Biochemist: The target is an acyl-CoA thioesterase from Actinomycetota: MADRYRHSLRIRYGECDMQGIVFNANYLAYVDDAVDTWVRECLGHFEDYGFDFMLKKATFEWQGPATFGDTLDLDLAVDRWGSSSFDVGIEGTAAGRPLFTATIVYVSVVLKKNTPTPVPASVREALSH

The starting nanobody, numbered sequentially along its chain: QVQLVESGGGLVQTGDSLRLSCAASGRSISGAAMGWFRQAPGKERELVAAISPSGGNTYYADFAKGRFTISRDNAKNMLYLRMSSLKPEDTAVYYCAAIYYDTSLSPRRVEVYWGQGTQVTVSS

Predicted starting complex, target first:
Amino acid sequence: MADRYRHSLRIRYGECDMQGIVFNANYLAYVDDAVDTWVRECLGHFEDYGFDFMLKKATFEWQGPATFGDTLDLDLAVDRWGSSSFDVGIEGTAAGRPLFTATIVYVSVVLKKNTPTPVPASVREALSH
Amino acid sequence: QVQLVESGGGLVQTGDSLRLSCAASGRSISGAAMGWFRQAPGKERELVAAISPSGGNTYYADFAKGRFTISRDNAKNMLYLRMSSLKPEDTAVYYCAAIYYDTSLSPRRVEVYWGQGTQVTVSS
């Protein structure tokens, strides 16, 4: 089983009474920020190579409630490589308890043009540990 | 699966108003919570405004209160953001998001879709 990149943060958004809109939107931001941090740790300023990654879709499966103030641990890995896309799998735990799993679909694009381009081999190698 | 296409961005001056539109296709948004997010270069994507599936409840970030209005037209499969009193710090790419909920209690499945964004640039 491949090791996952660990990103940790403090939960600042508990349950939201607006049918979870604000709640889920902020958790998408948490996971997208974690992926960005991970990619930059692996690749540096990857925009210098003329490509970017666009978020296409995220799916969350909630396994328990989120409590304000808990430490949220995110464990990230690429779970699927496509030709111009890849899926980052995220396991979110709070104090060791399962909180959610998520899958984010990213598309590799030509910087500024945003047209799909094959995922560079260097990116695939760097994120496949 | 839903496709979201934002439009209405552009270059405007401080104090101007602008209306962003998000056209959804492939799936009805009537069952989805919708939101507008923005991302300036080098910054995290942040929530601007959100609206419930029926349109009965809205939320605004502090910087948007009193200046921005989110609305939806479920019959046309459209989401809107009216922005007034625009400032240079509102310069960003604005993204439409659709959030679909599975009403099952456990595990609860949530699918979030993003558009490709529309650039808003506010000059001084």

Structural biologist: All the structures and binding outcomes here are computed predictions, not measurements.

Biochemist: Would A50->S in CDR2 with R109->Y in CDR3 tighten or loosen the predicted grip?

Structural biologist: Loosen it. In the starting design, A50 rests against target I21, while R109 lies on target T59 and forms a salt bridge with E61. The variant has no reliable pose. Serine adds polarity at a hydrophobic contact and tyrosine removes a charge, so either could be responsible. The starting design remains the parent.

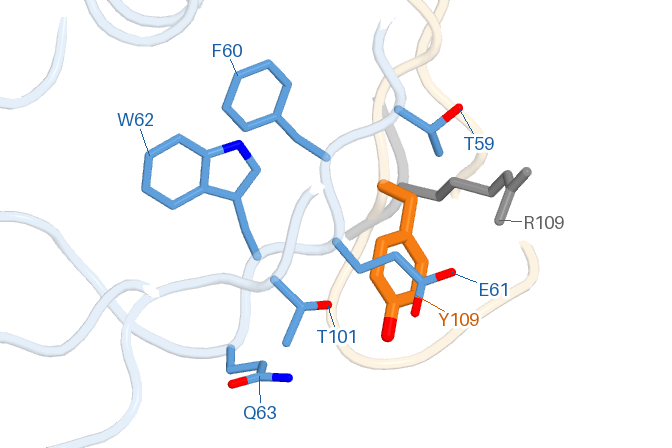
R109->Y overlaid on the earlier pose near target T59 and E61, with the old side chain gray, the new orange and target residues blue. Here and below, any dashes link polar atoms that lie close in one sampled model; only those that persist from model to model count as bonds in the text.

Biochemist: Summarise the predicted consequence of S52->E in CDR2.

Structural biologist: Enhanced binding is predicted, so this becomes the parent. Serine grazes target M18 and I21, whereas glutamate finds no steady partner. Binder N57 also loses its packing on target M18, and binder Y101 its hydrogen bond to the backbone of target Q19. The contacts don't explain the gain.

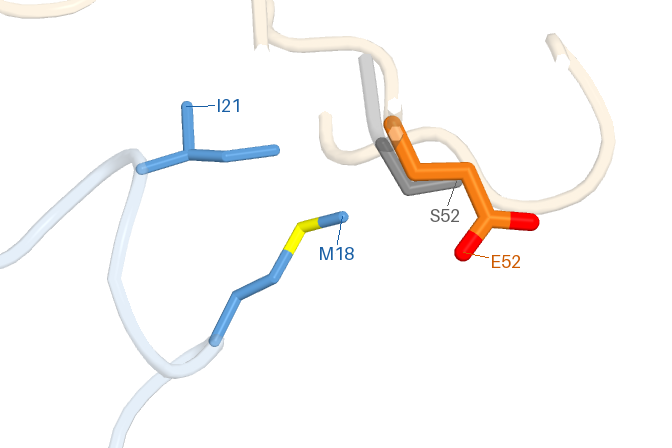
S52->E beside target M18 and I21.

Biochemist: What's the expected effect of Y101->S with R109->K, both in CDR3?

Structural biologist: Neutral, so the parent stays. Position 101 only brushes target N24 with either side chain, suggesting the ring contributes little by now. Lysine still lies on target T59 but loses the salt bridge to E61. Keeping a long, positive side chain may be enough.

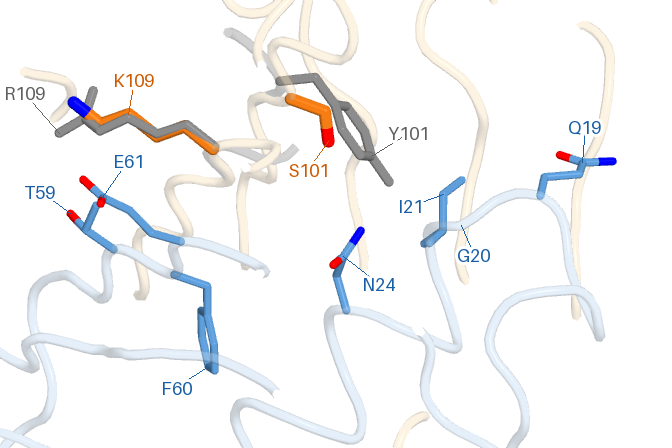
R109->K and Y101->S with target N24, T59 and E61.

Biochemist: Is the V110->L variant, in CDR3, predicted to outperform the parent?

Structural biologist: No, it underperforms and is dropped. Valine touches target N24 and pairs backbone to backbone with F60, in a target strand. Leucine yields no trustworthy pose. Valine branches at its beta carbon, which favors an extended backbone, so leucine may support that pairing less well.

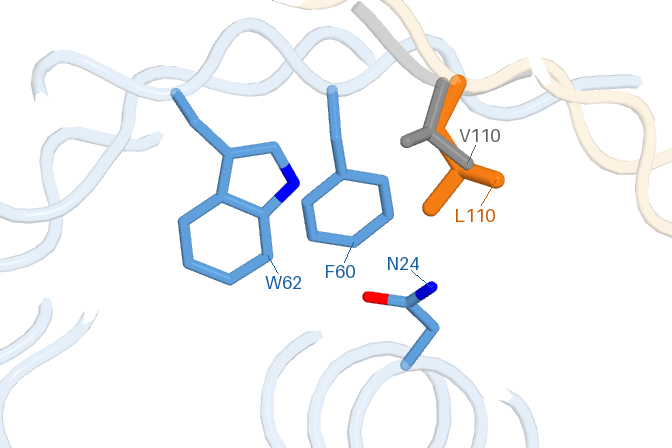
V110->L near target N24, F60 and W62.

Biochemist: Is weaker binding predicted for R109->P with Y113->F in CDR3?

Structural biologist: Yes, weaker binding is predicted, and neither edit is kept. R109's contacts with target T59 and E61, and Y113's with target K57, give way to an uncertain pose. Proline removes the charge and could distort the strand pairing, though the loss of tyrosine's hydroxyl may also matter.

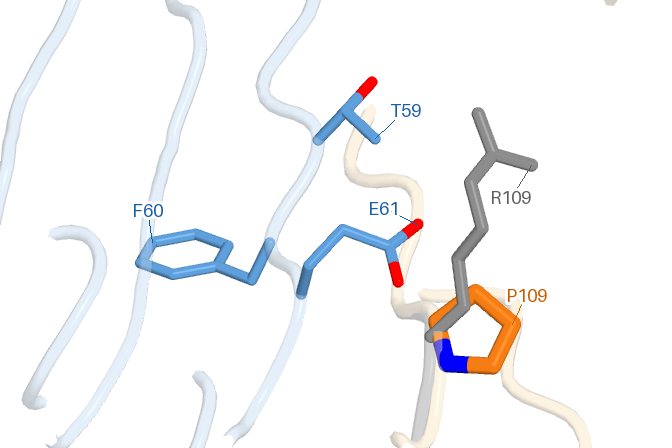
R109->P beside target T59, F60 and E61.

Biochemist: Would Y101->I with V112->F in CDR3 tighten or loosen the modelled grip?

Structural biologist: Tighten it, and both carry forward. Isoleucine, like the tyrosine, makes only glancing contact. Phenylalanine keeps valine's backbone bond to target A58 and its packing on L28 and F60, and extends to N24, A25 and A58. Binder W114 gains a backbone bond to target K56, although binder E111 loses its salt bridge to target K57. The ring plausibly fills space between helix and strand, but the edits aren't tested separately.

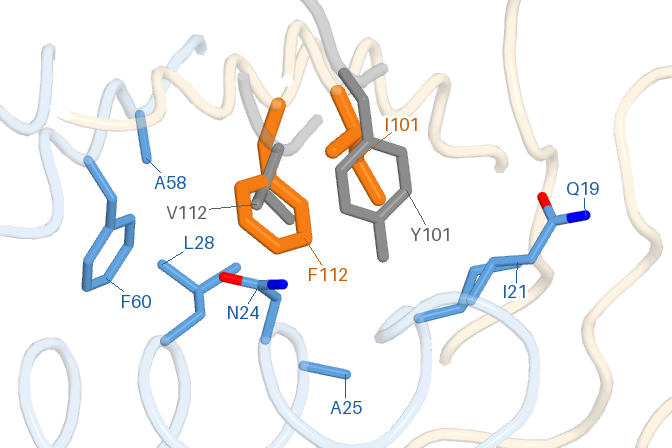
V112->F and Y101->I among target I21, N24, A25, L28, A58 and F60.

Biochemist: Summarise what R109->L is predicted to do.

Structural biologist: Greatly reduced binding is expected, so arginine stays. It lies across target T59 and pairs with E61, while leucine leaves no dependable pose. This edit stands alone, and with the tyrosine, proline and lysine variants it suggests that the position needs a positive charge near E61.

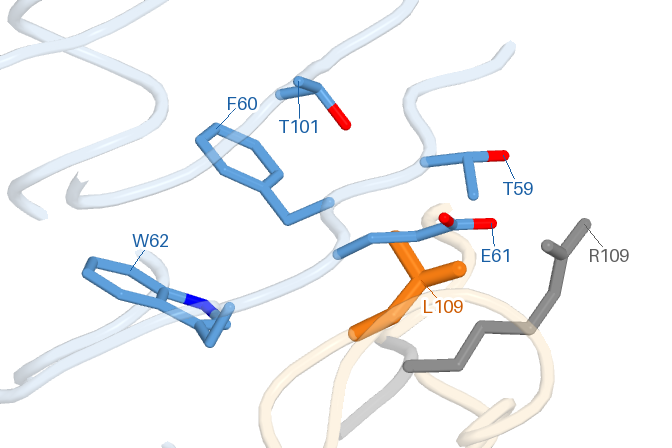
R109->L overlaid on the earlier pose near target T59 and E61.

Biochemist: What's the predicted effect of Y113->I?

Structural biologist: Positive, giving a new parent. Tyrosine packs against target K57 and hydrogen-bonds to it, while isoleucine merely skims K56 and K57. The new contacts are in the binder's framework: R45 meets target L55, L47 meets target A25, and Y95 meets target M54. Perhaps the smaller, strand-favoring residue lets the framework settle closer.

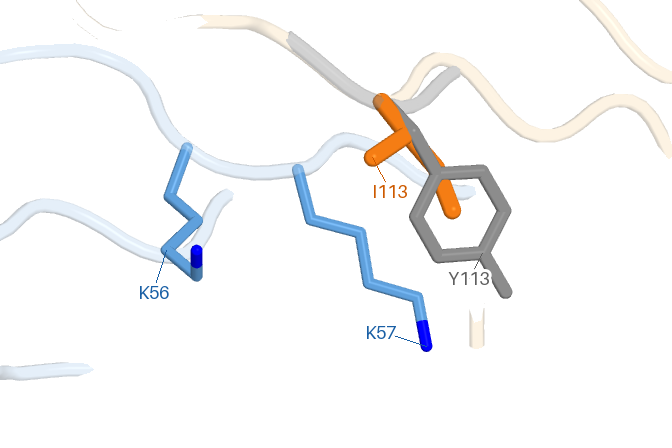
Y113->I beside target K56 and K57.

Biochemist: Should V110->M with F112->V outperform the parent?

Structural biologist: No, it is predicted to underperform badly, and the parent stays. Both backbone pairings survive, and methionine adds packing on target L28 and F60. But valine at 112 packs only against L28, and the framework contacts of R45 and Y95 disappear. Losing the ring, the beta branch at 110, or both may outweigh methionine's extra reach.

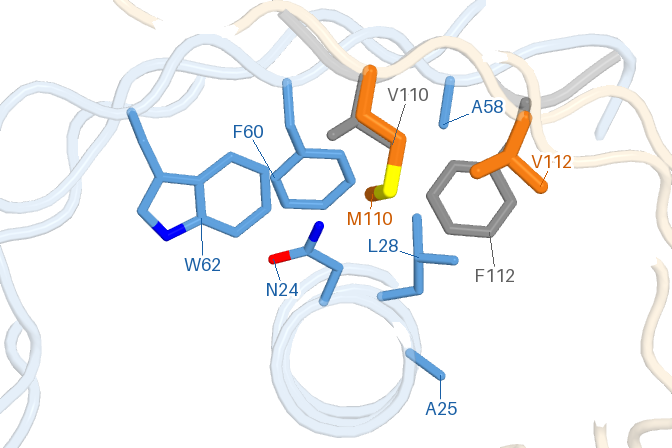
F112->V and V110->M with target N24, L28, A58 and F60.

Biochemist: Is poorer binding expected from S104->E with V110->I in CDR3?

Structural biologist: No, better binding is expected, and both are kept. Position 104 has no lasting target contact before or after. Isoleucine preserves valine's contacts and adds packing on target F60. Binder I99 regains target I21, though binder F112 loses target A25 and L28. Added bulk with the beta branch intact would fit the leucine and methionine results, but the glutamate may contribute too.

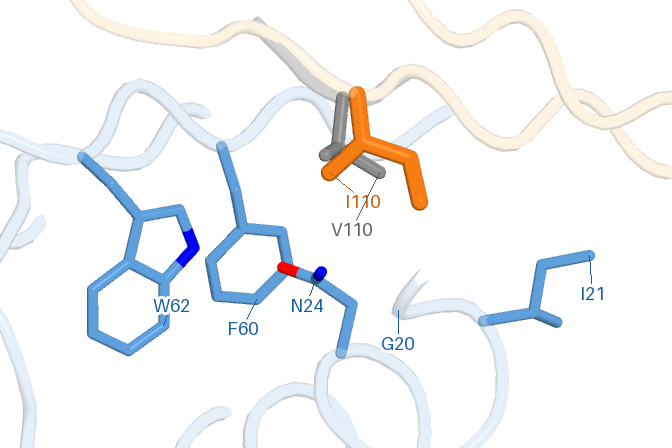
V110->I near target I21, N24 and F60.

Biochemist: Would F112->V with I113->Y tighten or loosen the predicted grip?

Structural biologist: Loosen it sharply, so both are discarded. Valine keeps the backbone bond to target A58 but touches L28 instead of N24, and tyrosine lies on target K57 as isoleucine does. Binder R45 loses target L55, and binder I99 loses target I21. Both edits undo changes from earlier gains, and their shares can't be separated.

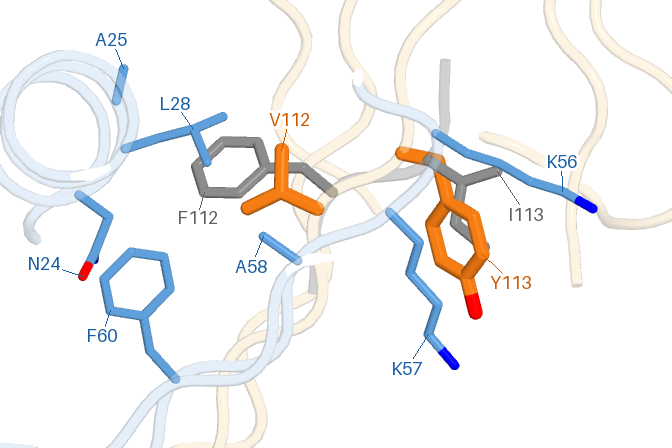
F112->V and I113->Y with target N24, L28, K57 and A58.

Biochemist: Summarise the expected consequence of N57->S in CDR2 with I99->Y in CDR3.

Structural biologist: Much reduced binding is predicted, leaving the parent in place. Binder N57 hardly reaches target M18, whereas I99 makes a hydrophobic contact with target I21. The variant can't be placed with confidence. Tyrosine may crowd I21, although the serine can't be ruled out.

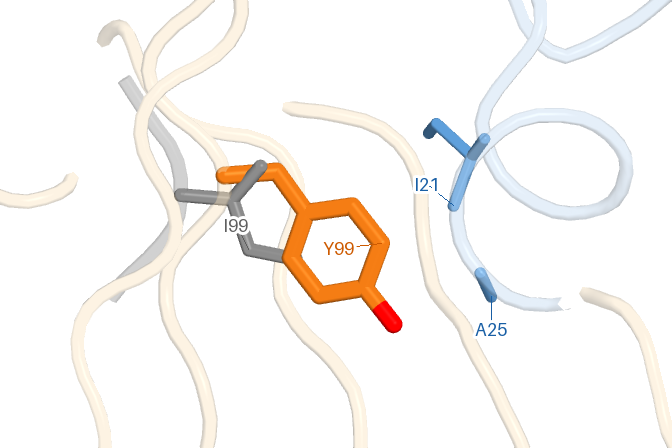
I99->Y near target I21 and A25.

Biochemist: What's the predicted effect of T103->E with R108->G in CDR3?

Structural biologist: Positive, and both join the parent. Neither residue at 103 holds a target contact. Glycine keeps arginine's backbone bond to target W62, so that bond needs no side chain. Binder Y59 gains packing on target M18. Loop flexibility or a more negative charge might help, but the contacts don't settle it.

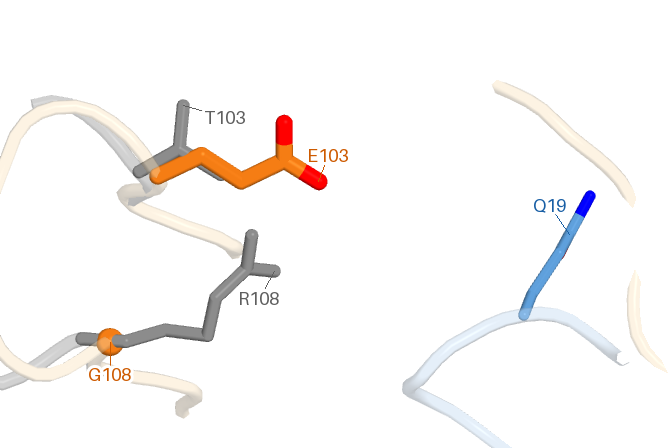
R108->G and T103->E, with target Q19.

Biochemist: Is A33->H in CDR1 with N57->D expected to outperform the parent?

Structural biologist: No, it falls far short and is dropped. Histidine presses on target I21, which alanine only brushes, and position 57 stays marginal beside target Q19. Binder F112 gains packing, but binder E44, L47 and Y59 lose target A29, A25 and M18 respectively. The larger side chain may shift the binder, or the added charge may be unwelcome.

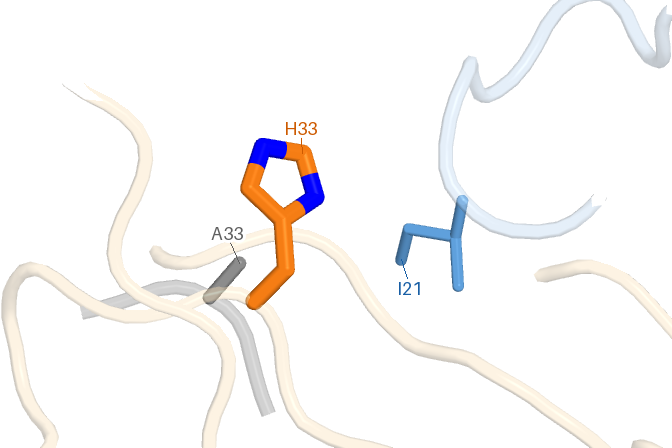
A33->H beside target I21.

Biochemist: Is Y59->M in CDR2 predicted to bind less well than the parent?

Structural biologist: Yes, weaker binding is predicted, so tyrosine stays. Its ring covers target M18 and V22. Methionine keeps V22 but trades M18 for the acidic D17, probably a poorer partner for a nonpolar side chain.

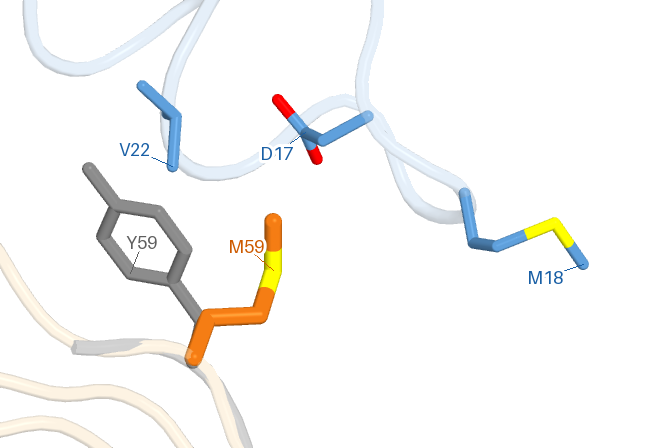
Y59->M near target D17, M18 and V22.

Biochemist: Would P107->Q in CDR3 tighten or loosen the modelled grip?

Structural biologist: Neither, likely, and the parent stays. Proline rests on target W62 and Q63, while glutamine just grazes W62. That packing appears dispensable.

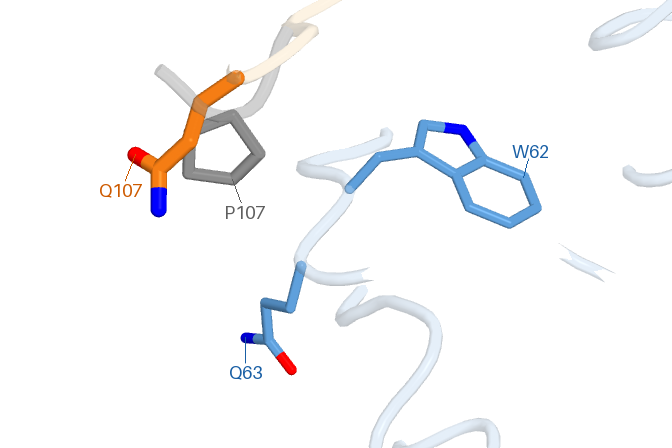
P107->Q beside target W62 and Q63.

Biochemist: Which design comes out best overall?

Structural biologist: The one carrying S52->E, Y101->I, T103->E, S104->E, R108->G, V110->I, V112->F and Y113->I. It has a confident modelled interface and is predicted to bind far better than the start.

Its sequence: QVQLVESGGGLVQTGDSLRLSCAASGRSISGAAMGWFRQAPGKERELVAAIEPSGGNTYYADFAKGRFTISRDNAKNMLYLRMSSLKPEDTAVYYCAAIYIDEELSPGRIEFIWGQGTQVTVSS

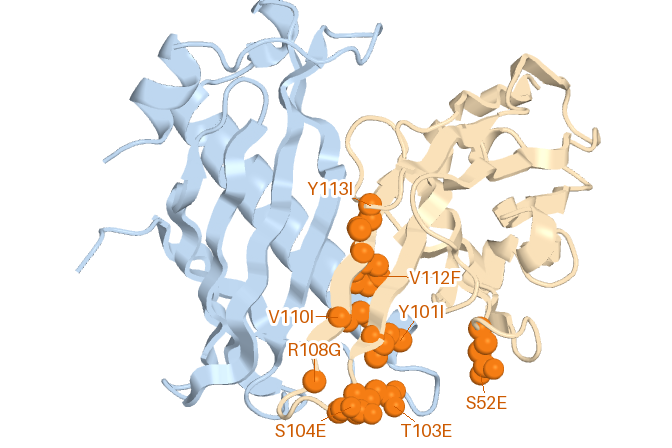
The final complex, with the target pale blue, the binder pale orange and side chains that differ from the start as orange spheres.

Biochemist: What does this target want from a binder?

Structural biologist: The predictions favor an extended stretch running along the target's strand, with binder positions 108, 110, 112 and 114 bonded backbone to backbone with target W62, F60, A58 and K56. Glycine suffices at 108. The favored side chains are positive at 109, opposite target E61, beta-branched and hydrophobic at 110, phenylalanine at 112, and isoleucine rather than tyrosine at 113. Binder E111 pairs with target K57, and W114 covers target L28 and L55, though neither is varied.

On the helical side, the predictions favor aliphatic residues at binder 99 and 101 against target I21, and a ring at binder 59 over target M18 and V22. In the final model, binder E52 hydrogen-bonds to target Q19, and framework R45 and Y95 hold target L55 and M54.

They argue against uncharged residues at 109, leucine or methionine at 110, valine at 112, and bulky rings at 33 or 99 beside target I21. Several of those cautions rest on paired edits and remain tentative.